Biochemist: The target is the ribonuclease P protein component from Planctomycetales, possibly one domain of it, and the binder is a nanobody; each chain is numbered sequentially as shown, not by an antibody scheme.

Target sequence: MRYGIGNHQRLRKPAEFRRVYDGRVRAGDDRLLVFGLPNDSSVTRFGLSVSRKHGNSVTRSQIKRRLREGFRLTQHELPVGWDLILIPRQGVIANTAEYAKSIRKLAAKLPRKI

Starting nanobody: QVQLVESGGGSVQAGGSLRLSCAASGNTSSLRIMGWFRQGPGKEREGVASINIRSGETYYTDSVKGRFTISQDNAKNTIYLQMNSLKPEDTAMYFCAGLGLIDSSSGYRKPEYYWGRGTQVTVSS

Co-folded model of the target and the binder:
Amino acid sequence: MRYGIGNHQRLRKPAEFRRVYDGRVRAGDDRLLVFGLPNDSSVTRFGLSVSRKHGNSVTRSQIKRRLREGFRLTQHELPVGWDLILIPRQGVIANTAEYAKSIRKLAAKLPRKI
Amino acid sequence: QVQLVESGGGSVQAGGSLRLSCAASGNTSSLRIMGWFRQGPGKEREGVASINIRSGETYYTDSVKGRFTISQDNAKNTIYLQMNSLKPEDTAMYFCAGLGLIDSSSGYRKPEYYWGRGTQVTVSS
Repeated sequence: MRYGIGNHQRLRKPAEFRRVYDGRVRAGDDRLLVFGLPNDSSVTRFGLSVSRKHGNSVTRSQIKRRLREGFRLTQHELPVGWDLILIPRQGVIANTAEYAKSIRKLAAKLPRKI
Repeated sequence: QVQLVESGGGSVQAGGSLRLSCAASGNTSSLRIMGWFRQGPGKEREGVASINIRSGETYYTDSVKGRFTISQDNAKNTIYLQMNSLKPEDTAMYFCAGLGLIDSSSGYRKPEYYWGRGTQVTVSS
């Protein structure tokens, strides 16, 4: 079992994001909106959607680090073989532990929302 | 295209059991997740249970945990819902649903949803 995050766990291509969005399977809370779609593998992957609406470059980098670490801490608790997109809510200050809690809770809802 | 056909519904007294089946046909290799939804009289449709076809992982809504079990037979392209300890509140039309990934002419895989016609489950007190 790997405990880190490798590039194979990241969504990068625009088509990968579009496919997940087109599935319209999503769940959200006060901190985070998560879209998800089953993929063709046993590896759960994630992508980040953090735009200028979330703040300046320093703020965006901080949010991305917290989301990546939140995913890393929870990855073995998530549904197997899903592509996830993590979208932080605007105007919310959240730490890594709070994002991890949201990721765990919201990802668990996705398989029932098909 | 994928077709989903449910069977196994019926009437039973509270405390009883029923087993639903959903057979998939057509382009079944495209399916990634299948599951059961239900809609009771005057209520919104709600998810009941689902299974990831490739991983075998199962998911349940809280109201059925410990009473219902979803399973699959990949050789038959069929999923099942074993419903034990049935309650009058479980009375509903039960629908099989599936999500597949279909190659499209635009070159990306498109998610597509499939629904069965439903099978009635009635639980009398």

Structural biologist: Every structure here is a computer model, and every outcome comes from comparing how a structure prediction model rates the interfaces, so nothing has been measured.

Biochemist: The first step changes one CDR3 residue of the binder, P111Y. Does this variant weaken or strengthen the association with the target?

Structural biologist: It is predicted to weaken it, by a large margin, so the starting design stays the best design so far. The binder's P111 rests against D22, G23 and L37 of the target. With tyrosine there, the model can't place the binder confidently, so no new contacts can be read. My inference is that the much larger side chain doesn't fit where the compact proline sat.

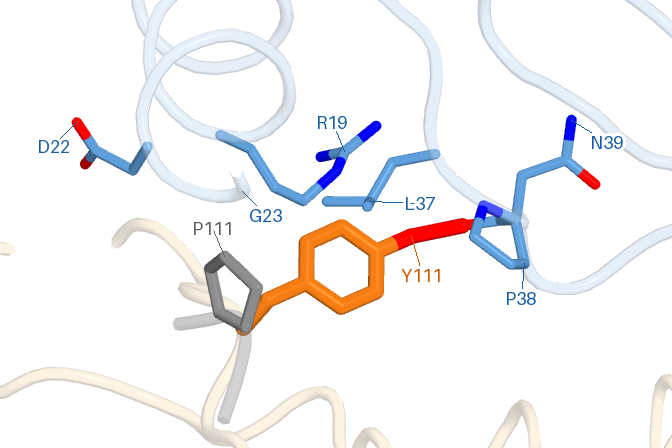
Close-up of P111Y with target residues R19, D22, G23, L37, P38 and N39; the old side chain is gray, the new one orange and the target blue. Only one of the repeated predictions is pictured each time, with dashes for its possible hydrogen bonds; some don't hold up in repeat predictions, and the text doesn't count them.

Biochemist: The next step pairs E57V in CDR2 with L101I in CDR3. Is this variant worth pursuing for binding?

Structural biologist: No, it is predicted to bind much worse, and neither swap is kept. The binder's E57 side chain hydrogen-bonds to the backbone of V80 on the target, and L101 lies against the target's L37. The variant's pose is too uncertain to show what replaces them. Valine can't form E57's hydrogen bond, which probably hurts, but the pair doesn't tell us how much each swap contributes.

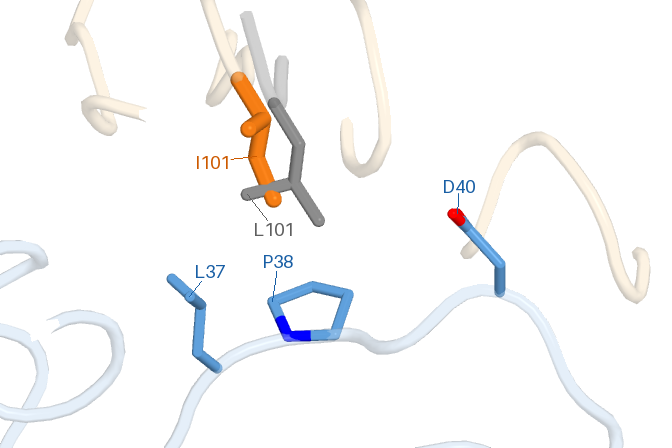
Close-up of L101I with target residues L37, P38 and D40.

Biochemist: Now two CDR2 swaps together, S50F and R54H. What is the expected binding outcome?

Structural biologist: Probably diminished binding, a plain loss rather than a large one, so the best design so far is unchanged. S50 starts with a side-chain hydrogen bond to the backbone of the target's P111; F50 instead lies against P111 and R112. R54 starts with a salt bridge to the target's D40 and a hydrogen bond to its backbone, while H54 keeps no lasting contact. Losing those polar links likely outweighs the phenylalanine's new packing, though the two swaps aren't separated.

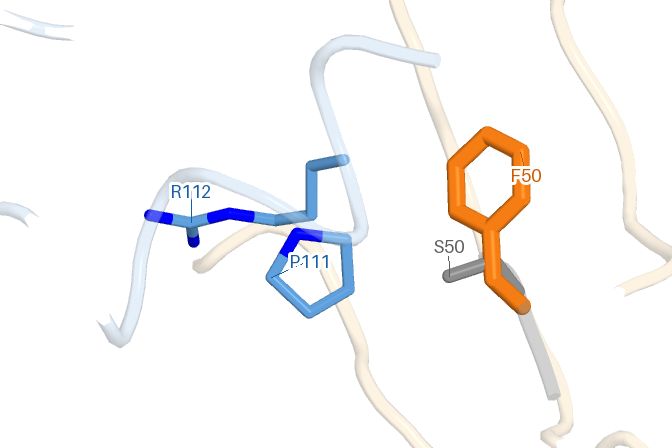
Close-up of S50F with target residues P111 and R112.

Biochemist: The next step joins S55K in CDR2 to Y113F in CDR3. True or false: it would cost the binder some of its binding to the target?

Structural biologist: True, a large loss is predicted, and the best design so far carries on without either swap. S55 touches V80 of the target. Y113 hydrogen-bonds through its side chain to the backbone of G23 and rests against G23 and I114. No trustworthy pose emerges for the variant. Phenylalanine keeps the ring but lacks the hydroxyl, so that hydrogen bond can't form, a likely part of the loss. The lysine may contribute too.

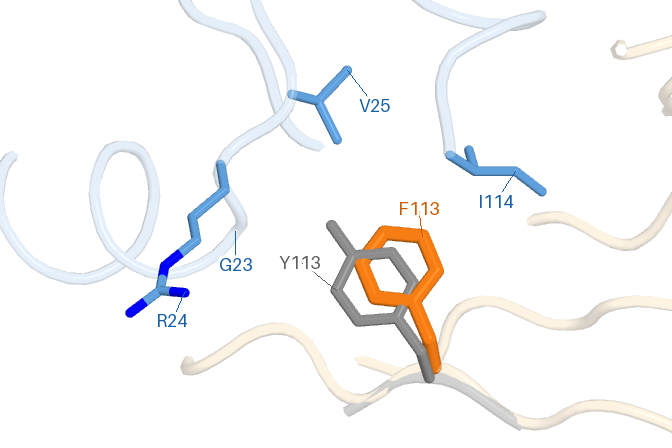
Close-up of Y113F, laid onto the earlier design's pose, with target residues G23, R24, V25 and I114.

Biochemist: Next come I33V in CDR1 and P111H in CDR3. Give a verdict: tighter, looser, or same binding?

Structural biologist: Looser, by a wide margin in the prediction, so both positions stay as they were. I33 sits against P38, P111 and I114 of the target, and the binder's P111 against D22, G23 and L37. The model loses confidence in where the variant sits. Histidine, like tyrosine in the first step, is larger and more polar than proline, which probably suits this spot poorly. The part played by I33V can't be told.

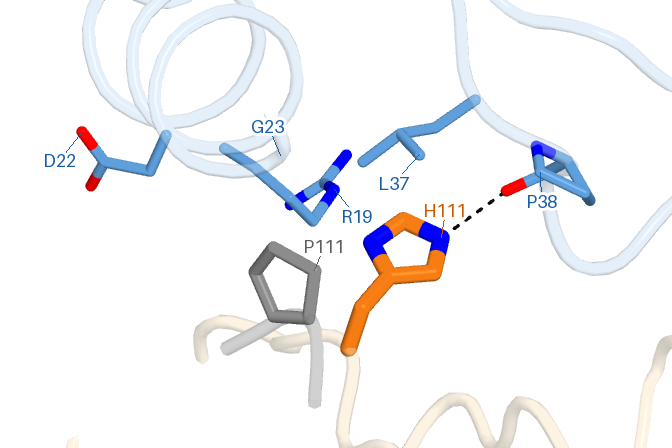
Close-up of P111H with target residues R19, D22, G23, L37 and P38.

Biochemist: Two more CDR2 swaps arrive together, S50D and Y59K. Would this variant be preferred over the best design so far for engaging the target?

Structural biologist: No, the best design so far is predicted to bind much better, and it is kept. S50 reaches the backbone of the target's P111 with a hydrogen bond, while Y59 lies against P79 and P111. The variant can't be placed reliably. Lysine brings a charge to a spot where tyrosine was resting on two prolines, and that is a plausible penalty, but aspartate at 50 changes the charge as well.

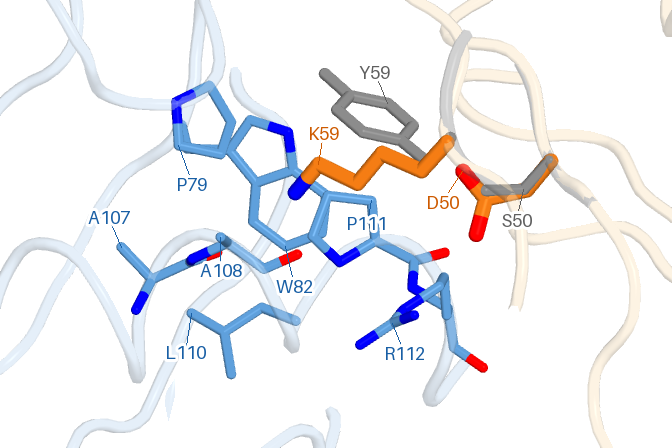
Close-up of Y59K and S50D, laid onto the earlier design's pose, with target residues P79, W82, A107, A108, L110, P111 and R112.

Biochemist: This step combines R32V in CDR1 with Y59F in CDR2. Does it weaken or strengthen the binder's association with the target?

Structural biologist: The prediction is that it weakens it, plainly though not drastically, so neither swap goes forward. R32 touches the target's P38 and forms a salt bridge with D40; V32 keeps only the P38 contact. F59 still lies against P79 and P111, just as Y59 did. Elsewhere, the binder's L101 loses L37 and Y113 loses I114. The uncharged valine can't make the salt bridge, which is the likeliest reason.

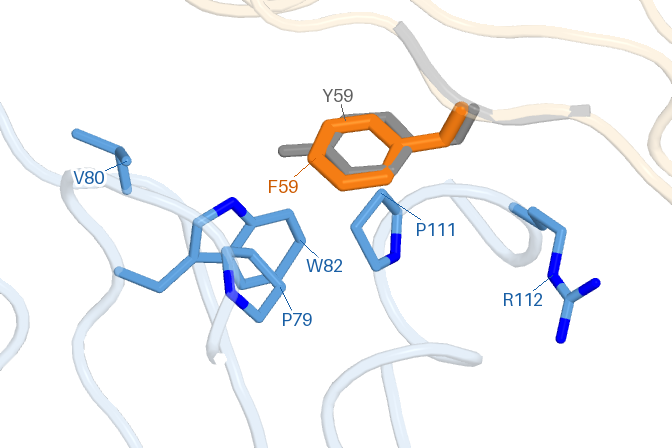
Close-up of Y59F with target residues P79, V80, W82, P111 and R112.

Biochemist: Next, N52M in CDR2 is paired with L101V in CDR3. Is this variant worth pursuing for binding?

Structural biologist: Yes, it is predicted to bind much better, and with both swaps it becomes the best design so far. N52 made a side-chain hydrogen bond to the backbone of the target's V80. M52 gives that up and lies against P38 and W82, while V101 has only fleeting contact with R19 and L37. R32 also gains a hydrogen bond to the backbone of P38 and touches N39 and D40, though S55 loses V80 and the binder's P111 loses L37. Methionine's greasy side chain suits a proline and a tryptophan, so it probably drives much of the gain, but the pair isn't separated.

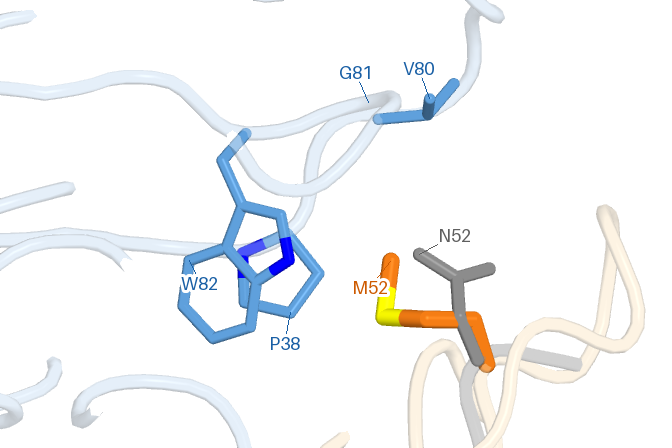
Close-up of N52M with target residues P38, V80, G81 and W82.

Biochemist: Working from that design, the next step makes M52F and Y59D, both in CDR2. What is the expected binding outcome?

Structural biologist: Probably diminished binding, and severely so; M52 and Y59 remain. M52 was resting against P38 and W82 of the target, and Y59 against P79 and P111. The variant has no dependable pose. Phenylalanine is hydrophobic too, so polarity gives no reason against it. Aspartate puts a negative charge where an aromatic ring met two prolines, which is the more obvious mismatch, though that remains an inference.

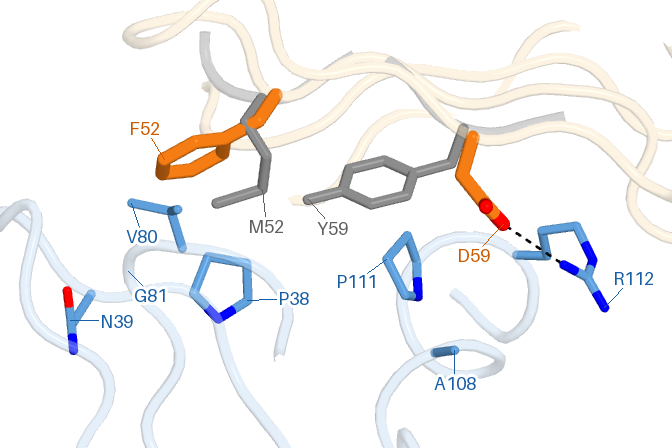
Close-up of M52F and Y59D with target residues P38, N39, V80, G81, A108, P111 and R112.

Biochemist: Next are R54S and Y59H, again in CDR2. True or false: this variant would cost the binder some of its binding to the target?

Structural biologist: True, with a large predicted loss, so the best design so far stands. R54 hydrogen-bonds to the backbone of the target's D40 and touches D40 and S41; the short, uncharged S54 holds onto nothing. H59 keeps P111 but not P79. CDR3 shifts as well: D103 gains a salt bridge with the target's R19, yet Y108 and R109 each lose a hydrogen bond to that residue's backbone. The lost polar contacts probably outweigh the new one.

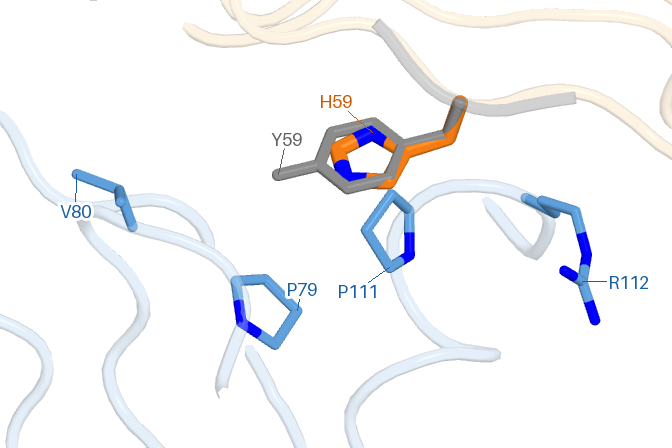
Close-up of Y59H with target residues P79, V80, P111 and R112.

Biochemist: Now Y59F in CDR2 comes with Y108S in CDR3. Give a verdict: tighter, looser, or same binding?

Structural biologist: Looser, and by a lot, according to the prediction; both tyrosines stay. Y59 lies against the target's P79 and P111. Y108 rests on R18 and R19 and hydrogen-bonds to D22 and to the backbone of R19. The variant's placement is unreliable. Serine is polar but far too small to replace the tyrosine ring, so Y108S is a reasonable suspect, without being proven the cause.

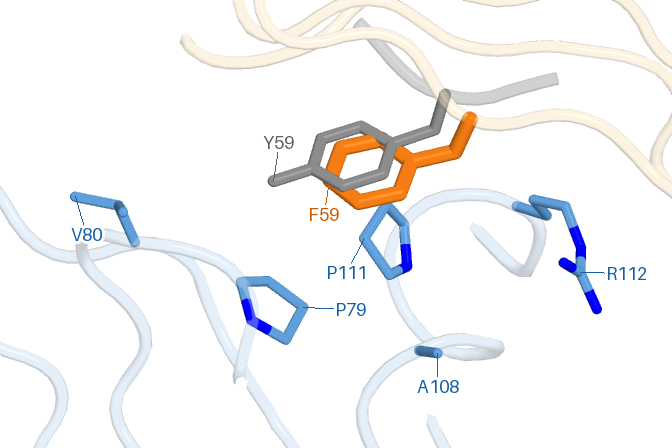
Close-up of Y59F with target residues P79, V80, A108, P111 and R112.

Biochemist: The next step sets R32H in CDR1 beside R109W in CDR3. Would it be preferred over the best design so far for engaging the target?

Structural biologist: No, the best design so far is predicted to bind far better. Its R32 hydrogen-bonds to the backbone of the target's P38 and touches P38, N39 and D40, while the backbone of R109 hydrogen-bonds to R19. The model finds no convincing pose for the variant. Histidine is shorter than arginine and usually carries less positive charge, so it is probably a weaker partner for D40. Tryptophan's bulk may matter too.

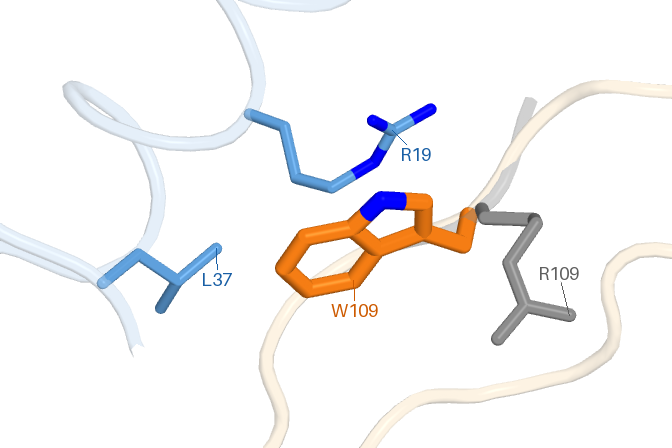
Close-up of R109W, laid onto the earlier design's pose, with target residues R19 and L37.

Biochemist: Two CDR3 swaps follow, L99Y and Y108N. Does this variant weaken or strengthen the association of the binder with the target?

Structural biologist: It should weaken it greatly, on the model's evidence, and neither swap is carried forward. L99 sits against L37 and P38 of the target, and Y108 has the arginine and D22 contacts already described. The new arrangement can't be read with any confidence. Asparagine is polar but has no aromatic ring to lay on R18 and R19, which may explain part of the loss; L99Y could explain the rest.

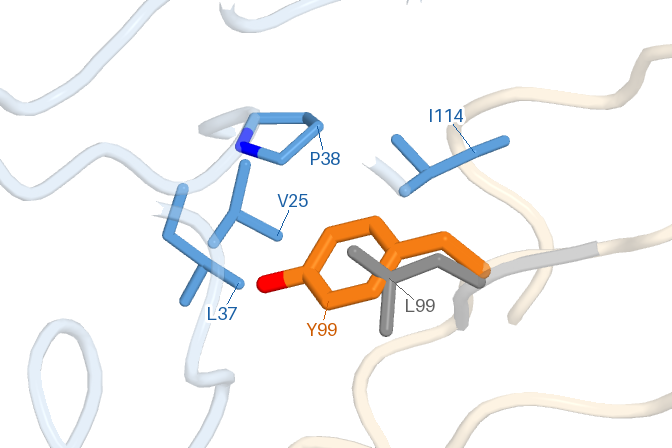
Close-up of L99Y, laid onto the earlier design's pose, with target residues V25, L37, P38 and I114.

Biochemist: Next is G35T in CDR1 with R54K in CDR2. Is this variant worth pursuing for binding?

Structural biologist: No, it is predicted to bind much worse, so G35 and R54 are kept. G35 has only a glancing contact with the target's I114, whereas R54 hydrogen-bonds to the backbone of D40 and touches D40 and S41. The variant has no pose worth interpreting. Lysine keeps the positive charge, so charge alone doesn't explain the result, and the contacts don't show which swap is responsible.

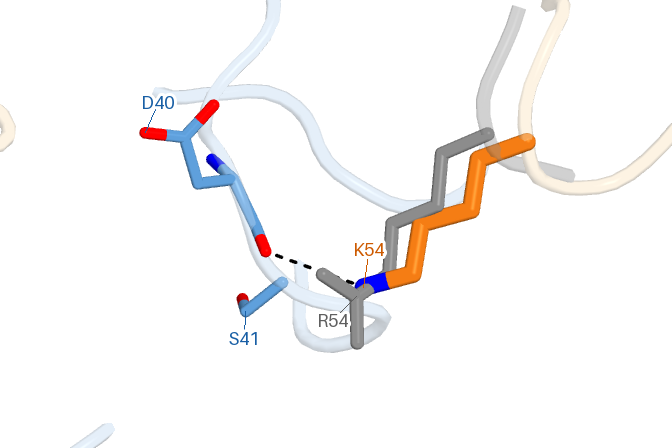
Close-up of R54K with target residues D40 and S41.

Biochemist: This step makes Y59A in CDR2 and I102V in CDR3. What is the expected binding outcome?

Structural biologist: Probably improved binding, a plain gain, and the best design so far now includes both swaps. The contacts don't explain it. Y59 lay against P79 and P111 of the target, while A59 only grazes P111 and R112. Residue 102 has no lasting target contact before or after. What can be inferred is that the large ring at 59 isn't essential.

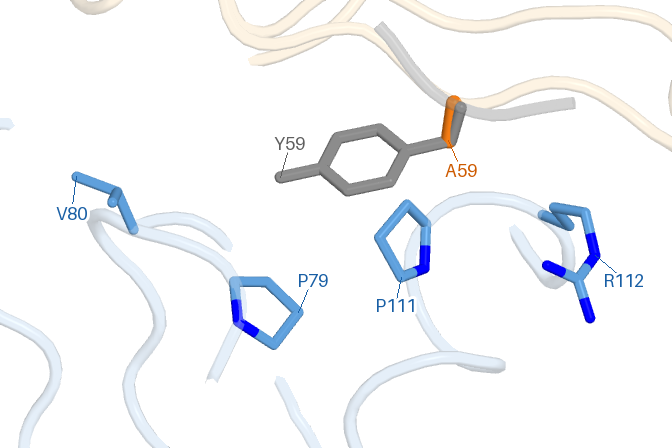
Close-up of Y59A with target residues P79, V80, P111 and R112.

Biochemist: Now a single CDR1 swap, R32L. True or false: it would cost the binder some of its binding to the target?

Structural biologist: True, and the predicted loss is large, so R32 stays. In the best design so far it forms a salt bridge with the target's D40, hydrogen-bonds to the backbone of P38 and touches P38, N39 and D40. The leucine variant can't be positioned confidently. Leucine has neither the charge nor the hydrogen-bonding ability, and with no other swap present, the loss belongs to this position.

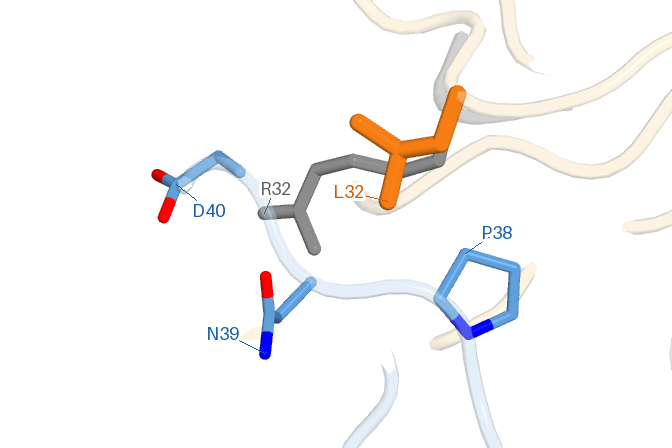
Close-up of R32L with target residues P38, N39 and D40.

Biochemist: The next step brings E57L in CDR2 and Y108R in CDR3. Give a verdict: tighter, looser, or same binding?

Structural biologist: Looser, with a large predicted drop, so both residues are retained. E57 hydrogen-bonds to the backbone of the target's V80 and touches P79 and V80; Y108 lies on R18 and R19 and hydrogen-bonds to D22. No believable pose comes back. Leucine can't make E57's hydrogen bond, and an arginine beside two target arginines invites repulsion. Either could be at fault.

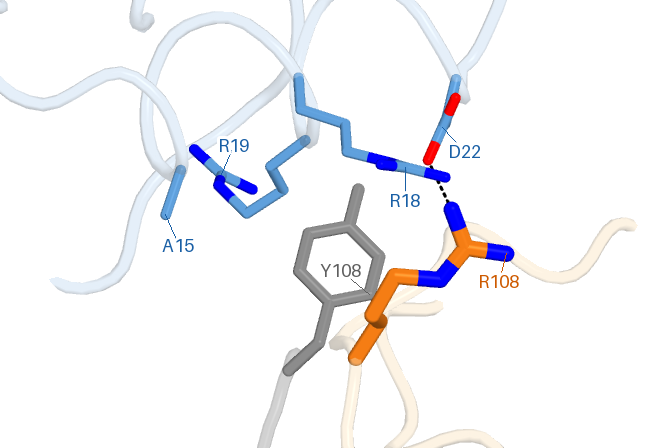
Close-up of Y108R with target residues A15, R18, R19 and D22.

Biochemist: Next is Y113H in CDR3, on its own. Would this variant be preferred over the best design so far for engaging the target?

Structural biologist: Yes, it is predicted to bind better, a plain gain, and it becomes the best design so far. H113 keeps what Y113 had, a side-chain hydrogen bond to the backbone of the target's G23 and contact with I114. Around it, F37 gains R112, S50 gains P111, and the backbone of Y60 hydrogen-bonds to R112, while R54 loses D40 and S41. Histidine can still hydrogen-bond, which probably lets it stand in for tyrosine; the added contacts near the target's C-terminal end may supply the gain.

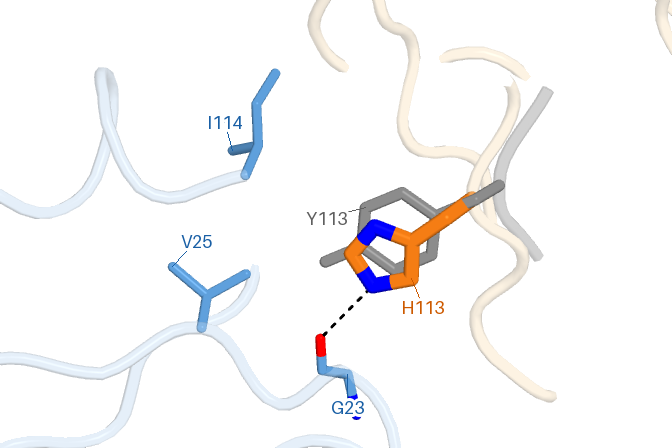
Close-up of Y113H with target residues G23, V25 and I114.

Biochemist: That was the last step. Which design finishes as the best, and what does it carry?

Structural biologist: The Y113H design does. Relative to the start it has N52M, Y59A, L101V, I102V and Y113H, and it is predicted to bind far better, with a confidently modelled interface.

Final nanobody: QVQLVESGGGSVQAGGSLRLSCAASGNTSSLRIMGWFRQGPGKEREGVASIMIRSGETAYTDSVKGRFTISQDNAKNTIYLQMNSLKPEDTAMYFCAGLGVVDSSSGYRKPEHYWGRGTQVTVSS

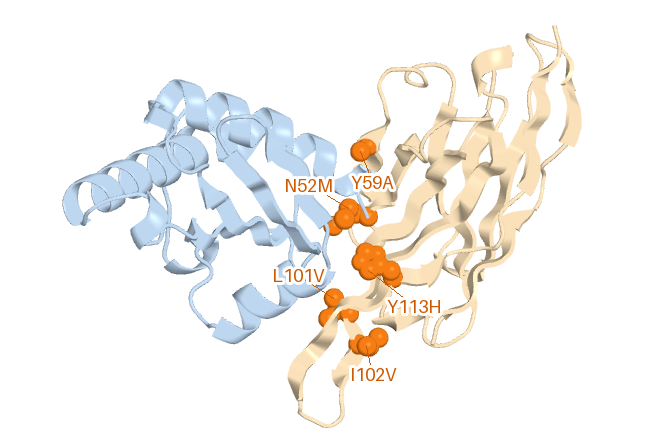
The whole final complex, with the target pale blue, the binder pale orange and the side chains that differ from the start as orange spheres.

Biochemist: So what does this target want from a binder?

Structural biologist: The predictions favor arginine at 32, facing D40 and the backbone of P38: leucine alone fails there, and valine and histidine fail in pairs. They favor a compact proline at 111, against D22, G23 and L37, since tyrosine alone fails and histidine fails in a pair. At 113 they favor a ring that can hydrogen-bond to the backbone of G23; histidine gains alone, while phenylalanine loses alongside S55K.

Biochemist: And the positions tested only in pairs?

Structural biologist: Those lessons are softer. Position 52 seems to want methionine, a flexible hydrophobic side chain against P38 and W82. Y108 looks worth keeping for R18, R19 and D22, since serine, asparagine and arginine all appear in losing pairs. E57 and S50 also look best left alone, as hydrogen-bonding partners for the backbones of V80 and P111. Position 59 tolerates a small alanine, while charged replacements there appear only in losing pairs. R54 is unclear: every replacement sits in a losing pair, yet its contacts fade in the final design. Above all, the predictions advise against removing the charge at 32, crowding 111, or giving up side-chain hydrogen bonds without strong new packing in return.